Designing a nanobody against a Pirellulaceae protein

The target is a carboxypeptidase regulatory-like domain-containing protein from Pirellulaceae.

Target sequence: MLAGCEEAKPGLKGVQGKVTVDGQPAPEGSQVSFNLVGGSYSFTTRTSATGEYSYLPPPQAPLEAGEYEVAVLPPPSQTTTDETGLSIEVKTKGAPKNYGKFSDPKSSGIKATLGGEVITLDIAVET

Starting nanobody, numbered sequentially along its chain: QVQLVESGGGLVQAGGSLRLSCTASGYTFSIDILAWYRQAPGKERELVAAITRRGTTAYADSVKGRFTISRDNTKNTVSLQMDSLKPEDTAVYYCNAETLFPEYGISQNFWGQGTQVTVSS

Predicted complex (target, then binder):
Amino acid sequence: MLAGCEEAKPGLKGVQGKVTVDGQPAPEGSQVSFNLVGGSYSFTTRTSATGEYSYLPPPQAPLEAGEYEVAVLPPPSQTTTDETGLSIEVKTKGAPKNYGKFSDPKSSGIKATLGGEVITLDIAVET
Amino acid sequence: QVQLVESGGGLVQAGGSLRLSCTASGYTFSIDILAWYRQAPGKERELVAAITRRGTTAYADSVKGRFTISRDNTKNTVSLQMDSLKPEDTAVYYCNAETLFPEYGISQNFWGQGTQVTVSS
């Protein structure tokens, strides 16, 4: 058997896709959060300038398998950053509104089962 | 696997004080941000206060001046001193530990199970 017939991606788990807001690519830095149902784990990734996002877990922090509820938030309007570049995002008075039901994982209606092979999940937010 | 254990919740009269504590264990890399969130019935979970491992803090406007967050990096313990409590502070308070992976463009969060704070009028 030829060893080069296919190349397996063992151990790859995660999710990737595109986010649109009212039919347009989501603003760069939009937050896509995945919240484990029945657990204490969540992760967040951010969209590129084209609205694309990906999460491939680092080897030191493997993805917990299970069902996830998904939320989308706009890019943060204010952060506090320390001297090492760590940022805390704080909602301030007058900040732009989030995306309503899509910004709460329990109400978004967006779900994904993760922990197997990488999946593609495209998300359409309507305001 | 990271585990978070909260303590210090309870029932207190308006104007009173409580101190919440949370210890993170099971980590294999540094915890960049420790935080307290809260959620009242029928409301979104909201950030109350957060602190980086270098001690930079941030607070929600509704608690600024009344609450103080601190952390002990040798024990990965975060505390929230809550003074001048109001009925509006009634919620379940959740400890959160966040690790950033900037080379992957992601963050991960681990959550405690929560501790109830009830402020009677």

All structures and binding effects described here are predicted by computation, not measured in a laboratory.

Would you expect serine in place of Asp32, in CDR1, to loosen this binder's hold on the target?

Prediction: No, the hold is about the same. Aspartate rests against the target's Leu86, and serine does too. A leucine side chain offers no partner for a charge, which may be why the acid is dispensable. The starting design remains the template, the best design so far, on which each variant is built.

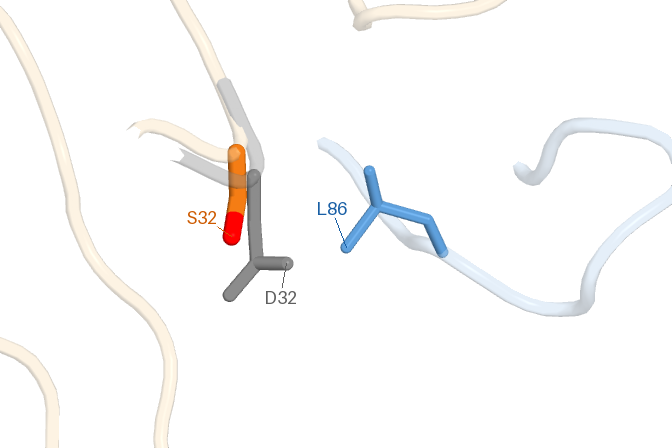
Serine in place of Asp32 beside the target's Leu86, with the old side chain gray, the new one orange and target residues blue. Each close-up shows one of several predicted models, with close polar atoms joined by dashes; the description keeps to bonds found in a majority of the models.

Is tyrosine in place of Phe29, also in CDR1, harmful or helpful to the complex?

Prediction: Helpful. Phenylalanine lies against Gln60 and Ala61 in a target loop. Tyrosine keeps only the Ala61 contact, while the binder's Tyr104 newly reaches the target's Pro59. The added hydroxyl shows no hydrogen bond to the target, so the benefit may be indirect. This variant becomes the template.

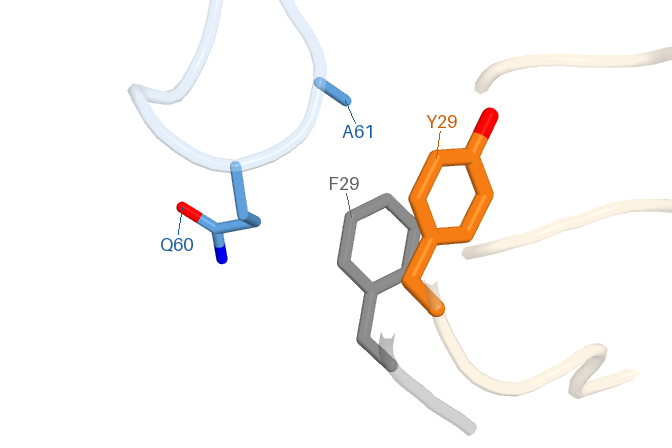
Tyrosine in place of Phe29, with the target's Gln60 and Ala61.

If lysine went in place of Arg53 in CDR2, with alanine in place of Ile106 and phenylalanine in place of Asn109 in CDR3, would the complex be more or less stable?

Prediction: Less stable. Lysine meets the target's Leu86 as arginine does. Alanine keeps the target's Tyr55 but trades Pro58 for Thr45. Phenylalanine preserves the backbone hydrogen bond to the target's Ser42 and also leans on that residue. The binder's Tyr104 loses Pro59. Since the changes come together, none can be singled out.

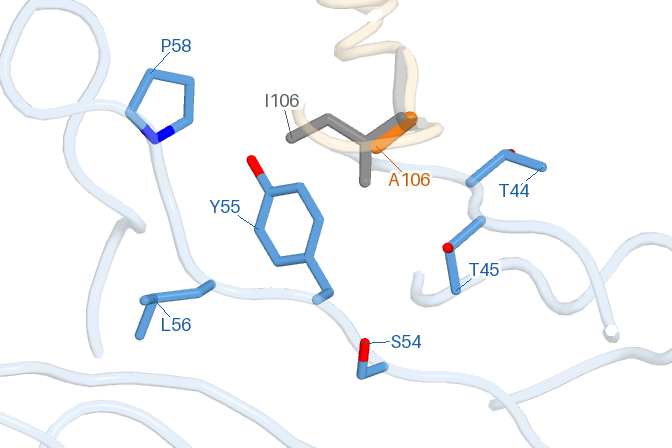
Alanine in place of Ile106, near the target's Thr45, Tyr55 and Pro58.

How does a variant with valine in place of Thr52 in CDR2, leucine in place of Ile106 and alanine in place of Ser107 in CDR3 fare against the template?

Prediction: It fares worse. Valine resembles threonine in shape but lacks its hydroxyl, and the hydrogen bond to the target's Asp82 disappears, along with the Leu86 contact. Leucine adds the target's Phe43 to the Tyr55 and Pro58 contacts, and alanine retains the backbone bond to its Thr44. The missing hydroxyl is a plausible cause, though it is not tested alone.

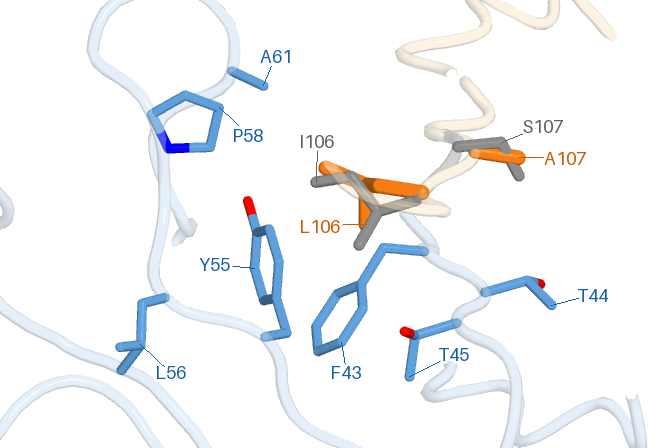
Leucine in place of Ile106 and alanine in place of Ser107, with the target's Phe43, Thr44, Tyr55 and Pro58.

Would you expect phenylalanine in place of Thr57, in CDR2, to weaken the binder's grip?

Prediction: No, the grip is essentially unchanged. Threonine only grazes the target's Thr80 and Ile88, and the larger ring does no more. Hydrophobic bulk generally pays when it is buried, and this position seems too peripheral for that. The template keeps threonine.

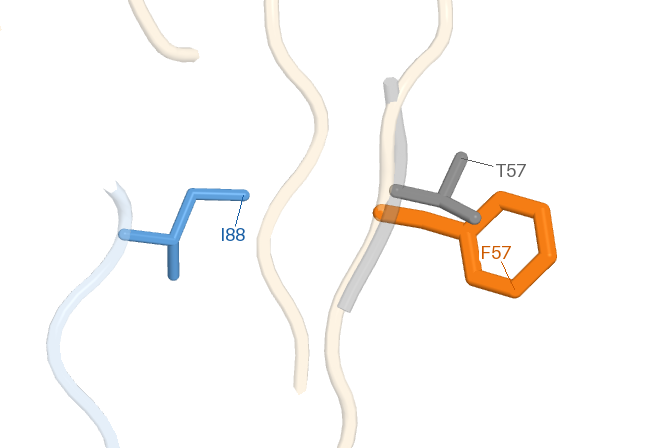
Phenylalanine in place of Thr57, near the target's Ile88.

Does threonine in place of Asn109, in CDR3, harm or help the complex?

Prediction: It harms it. Asparagine is joined backbone to backbone with Ser42, in a target strand. Threonine keeps that link and adds a hydrogen bond to the same serine, so the contacts do not explain the loss. Both replacements tried here add contact with Ser42, yet both belong to poorer variants.

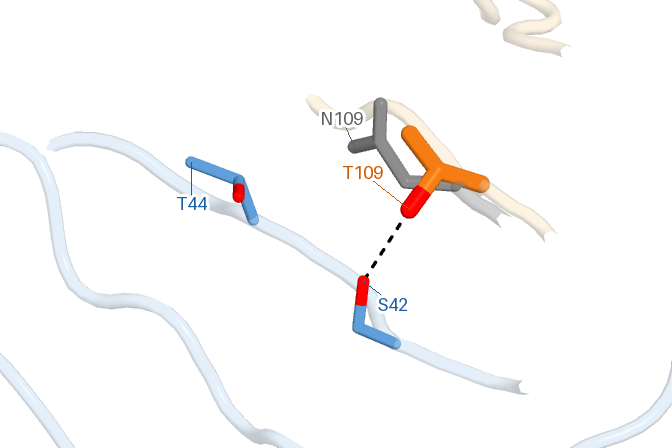
Threonine in place of Asn109, opposite the target's Ser42 and Thr44.

With glutamine in place of Thr52, would the complex be more or less stable?

Prediction: Less stable. Glutamine still touches the target's Asp82, Leu86 and Ile88, but it exchanges threonine's hydrogen bond to Asp82 for bonds to the backbone of Thr80, Asp82 and Leu86. Nearby, the binder's Arg53 loses Leu86 and its Thr56 shifts from Asp82 to Thr80. Taken with the valine variant, this suggests that the site suits a short side chain whose hydroxyl can reach the acid.

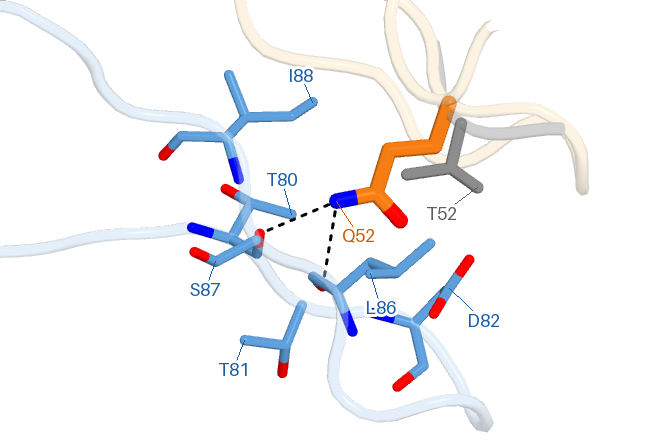
Glutamine in place of Thr52, among the target's Thr80, Asp82, Leu86 and Ile88.

How does histidine in place of Tyr29 compare with the template?

Prediction: It fares about equally. Tyrosine touches the target's Ala61, whereas the smaller, more polar histidine makes no lasting contact. The binder's Gln108 picks up Ala61, and its Tyr104 lets go of Pro59. Direct contact from position 29 therefore appears to be optional. Tyrosine stays in the template.

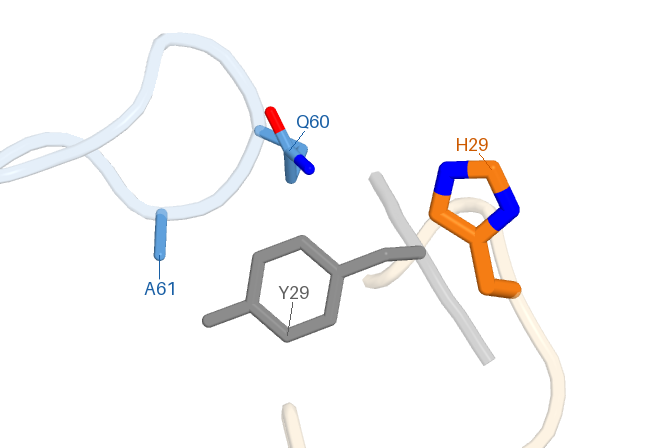
Histidine in place of Tyr29, with the target's Gln60 and Ala61.

Would you expect isoleucine in place of Phe101, in CDR3, to loosen the hold?

Prediction: Yes, it loosens it greatly. The phenylalanine ring spans Pro58, Gln60 and Ala61 of the target, while isoleucine reaches only Pro58. The binder's Tyr104 and Ile106 also lose their contacts with Pro59 and Pro58, respectively. Both side chains are hydrophobic, so shape probably matters: a flat ring can cover this proline-rich loop in a way that a shorter, branched chain cannot.

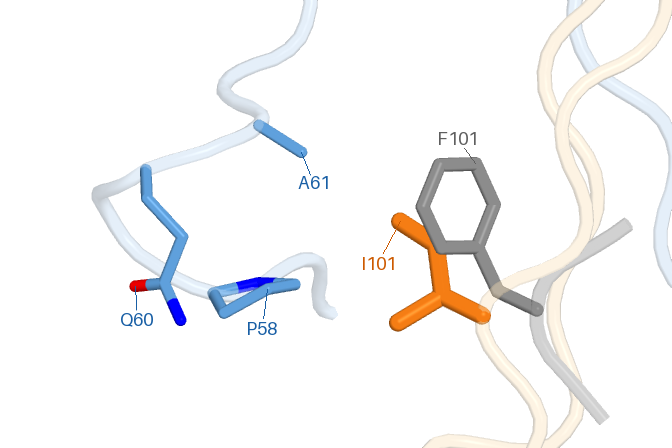
Isoleucine in place of Phe101, facing the target's Pro58, Gln60 and Ala61.

Is histidine in place of Tyr104, further along CDR3, harmful or helpful?

Prediction: Harmful. Tyrosine lies against the target's Pro58 and Pro59, and histidine keeps no consistent contact with the target at all. Electron-rich aromatic faces often pair well with proline rings, and histidine may be too small and polar to do that job here.

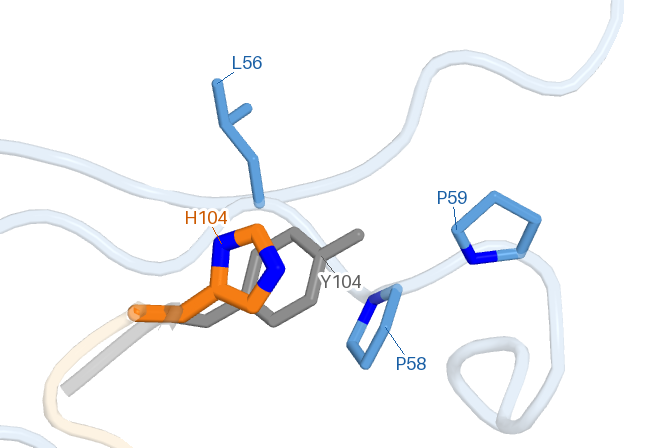
Histidine in place of Tyr104, near the target's Leu56, Pro58 and Pro59.

If the binder carried phenylalanine in place of Ala50 and tryptophan in place of Ala58 in CDR2, with tyrosine in place of Gln108 in CDR3, would the complex be more or less stable?

Prediction: Much less stable. In the template, both alanines sit against the target's Ile88, and Gln108 hydrogen-bonds to its Tyr41, its Tyr55 and the backbone of its Ala61. The variant cannot be placed reliably on the target, so its contacts are unknown. Crowding by the large rings is a reasonable guess, but no single change can be blamed.

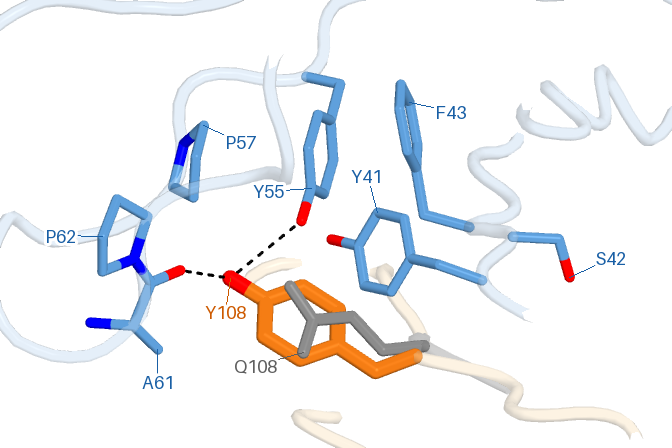
Tyrosine in place of Gln108, with the target's Tyr41, Tyr55 and Ala61.

How does a variant with glycine in place of Ile106 fare against the template?

Prediction: It fares better. Isoleucine contacts the target's Tyr55 and Pro58, while glycine merely brushes Thr44, Thr45 and Tyr55. The binder's Phe101 loses Gln60, but its Tyr104 gains the target's Leu56 and Pro57, including a backbone hydrogen bond with Leu56. Glycine's lack of bulk and its backbone freedom may let CDR3 settle closer. The earlier alanine and leucine came with other changes, so they cannot tell us which property matters. This variant becomes the template.

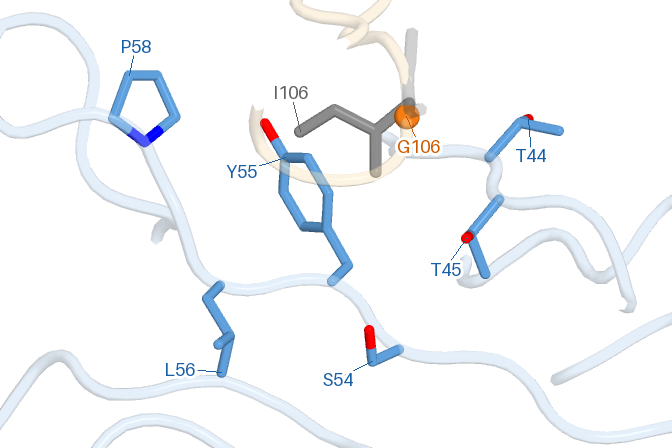
Glycine in place of Ile106, near the target's Thr44, Thr45, Tyr55 and Pro58.

Would you expect arginine in place of Leu100, in CDR3, to loosen the binder's hold?

Prediction: No, the hold stays much the same. Leucine only skims the target's Leu86, whereas arginine's long chain rests on it and hydrogen-bonds to the backbone of Ser87. Meanwhile, the binder's Ile33 loses the target's Ile88, and its Tyr104 loses the backbone bond to Leu56. Gains and losses may cancel. The template keeps leucine.

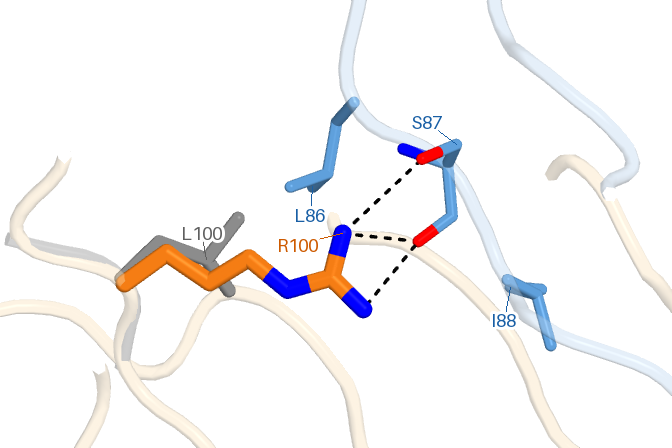
Arginine in place of Leu100, beside the target's Leu86, Ser87 and Ile88.

Does glutamate in place of Tyr104 harm or help the complex?

Prediction: It harms it. In this template, tyrosine runs along the target from Leu56 to Pro59 and bonds to the Leu56 backbone. Glutamate makes only glancing contact with Thr45, Ser54 and Leu56. Like histidine, it leaves the prolines behind, which supports the idea that this largely nonpolar stretch suits tyrosine's ring better than a smaller polar group.

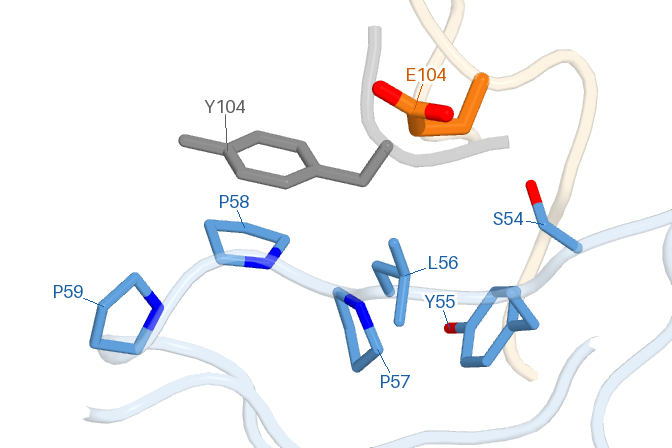
Glutamate in place of Tyr104, alongside the target's Leu56, Pro57, Pro58 and Pro59.

With aspartate in place of Arg54 and tyrosine in place of Thr56 in CDR2, plus tyrosine in place of Gln108, would the complex be more or less stable?

Prediction: Far less stable. Arginine touches the target's Thr84, whereas aspartate brings a negative charge close to its Asp82. Tyr56 extends threonine's Asp82 contact to Thr80 and Thr81. Tyr108 retains glutamine's hydrogen-bond partners and adds contact with the target's Phe43 and Ala61, while the binder's Tyr104 loses Leu56. Charge repulsion is a likely contributor, but Tyr108 now appears in both heavily penalized combinations and cannot be cleared.

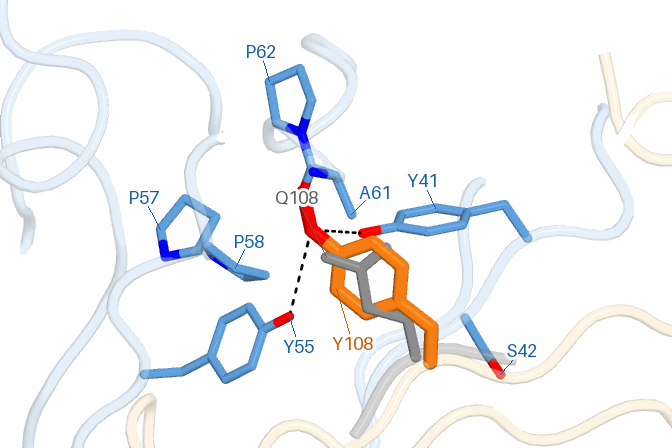
Tyrosine in place of Gln108, among the target's Tyr41, Tyr55 and Ala61.

How does a variant with phenylalanine in place of Tyr29, and in CDR3 leucine in place of Thr99 and arginine in place of Leu100, compare with the template?

Prediction: It fares better. Phenylalanine regains the target's Gln60 alongside Ala61, and arginine again meets Leu86 and the Ser87 backbone. Neither threonine nor leucine at position 99 stays in contact with the target. Elsewhere, the binder's Gln108 gains Leu63 and its Trp111 gains Tyr41, while its Tyr104 loses Leu56. Arginine alone was neutral and phenylalanine earlier trailed tyrosine, so the benefit may come from Leu99 shaping the loop or from the combination. All three changes enter the template.

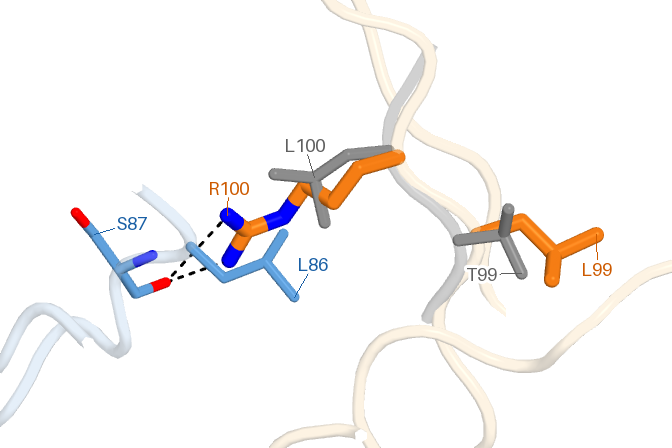
Arginine in place of Leu100 and leucine in place of Thr99, with the target's Leu86 and Ser87.

Would you expect glutamate in place of Ala58, with tryptophan in place of Tyr104 and tyrosine in place of Phe110 in CDR3, to weaken the grip?

Prediction: Yes, it weakens. Glutamate keeps alanine's contact with the target's Ile88, reaches Val90 and hydrogen-bonds to Thr80. Tryptophan holds on to the target's Pro57 and Pro58 but loses Tyr55, and Tyr110 meets its Tyr41 just as phenylalanine does. A charge beside nonpolar residues could be costly, as could the bulkier ring at position 104, but the effects cannot be separated.

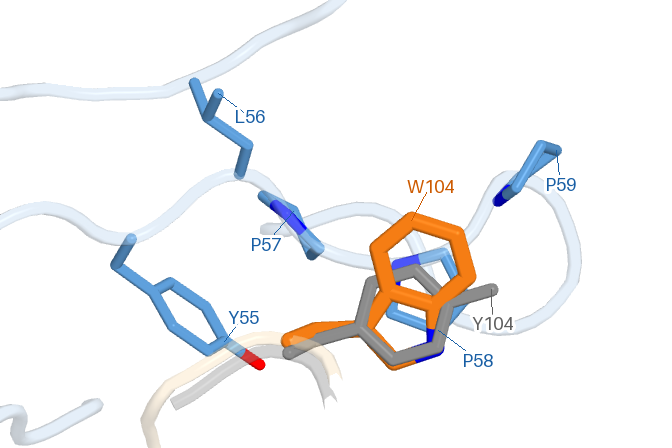
Tryptophan in place of Tyr104, with the target's Tyr55, Pro57 and Pro58.

Is histidine in place of Arg100 harmful or helpful to the complex?

Prediction: Neither; it is roughly neutral. Histidine keeps the contact with the target's Leu86 but gives up the hydrogen bond to the Ser87 backbone. That bond seems to matter little, in keeping with the earlier tie between leucine and arginine. The template keeps arginine.

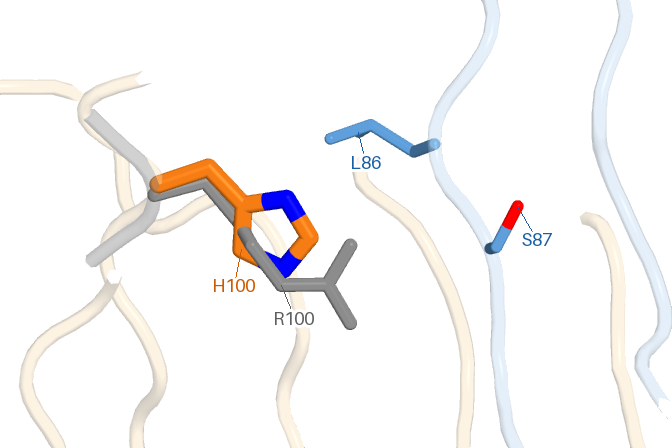
Histidine in place of Arg100, beside the target's Leu86 and Ser87.

The best design overall carries Leu99, Arg100 and Gly106, with position 29 back to phenylalanine. It is predicted to bind far better than the starting nanobody, and its interface is modelled with confidence.

Final sequence: QVQLVESGGGLVQAGGSLRLSCTASGYTFSIDILAWYRQAPGKERELVAAITRRGTTAYADSVKGRFTISRDNTKNTVSLQMDSLKPEDTAVYYCNAELRFPEYGGSQNFWGQGTQVTVSS

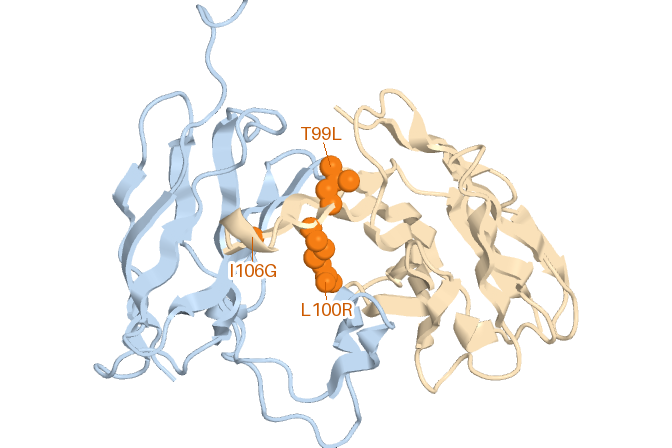
The final complex, with the target pale blue, the binder pale orange and side chains that differ from the start shown as orange spheres.

So what does this target want from a binder? The predictions favor aromatic rings against its proline-rich loop, specifically the binder's Phe101 and Tyr104, with a flexible glycine at 106. They retain the backbone pairing of the binder's Ser107, Asn109 and Trp111 with the target's Thr44, Ser42 and Ser40, along with Gln108 bonded to the target's Tyr41 and Tyr55.

In CDR2, they favor the short hydroxyl side chain of Thr52 at the target's Asp82, and they keep small alanines at 50 and 58 against Ile88 and a positive Arg54 near Glu83. Binder positions 29, 32, 57 and 100 appear more forgiving, and Leu99 is supported only in combination.

The predictions argue against isoleucine at 101, histidine or glutamate at 104, glutamine at 52 and threonine at 109. On less direct evidence, they also discourage an acid near the target's Asp82, bulk against its Ile88 and tyrosine at binder position 108.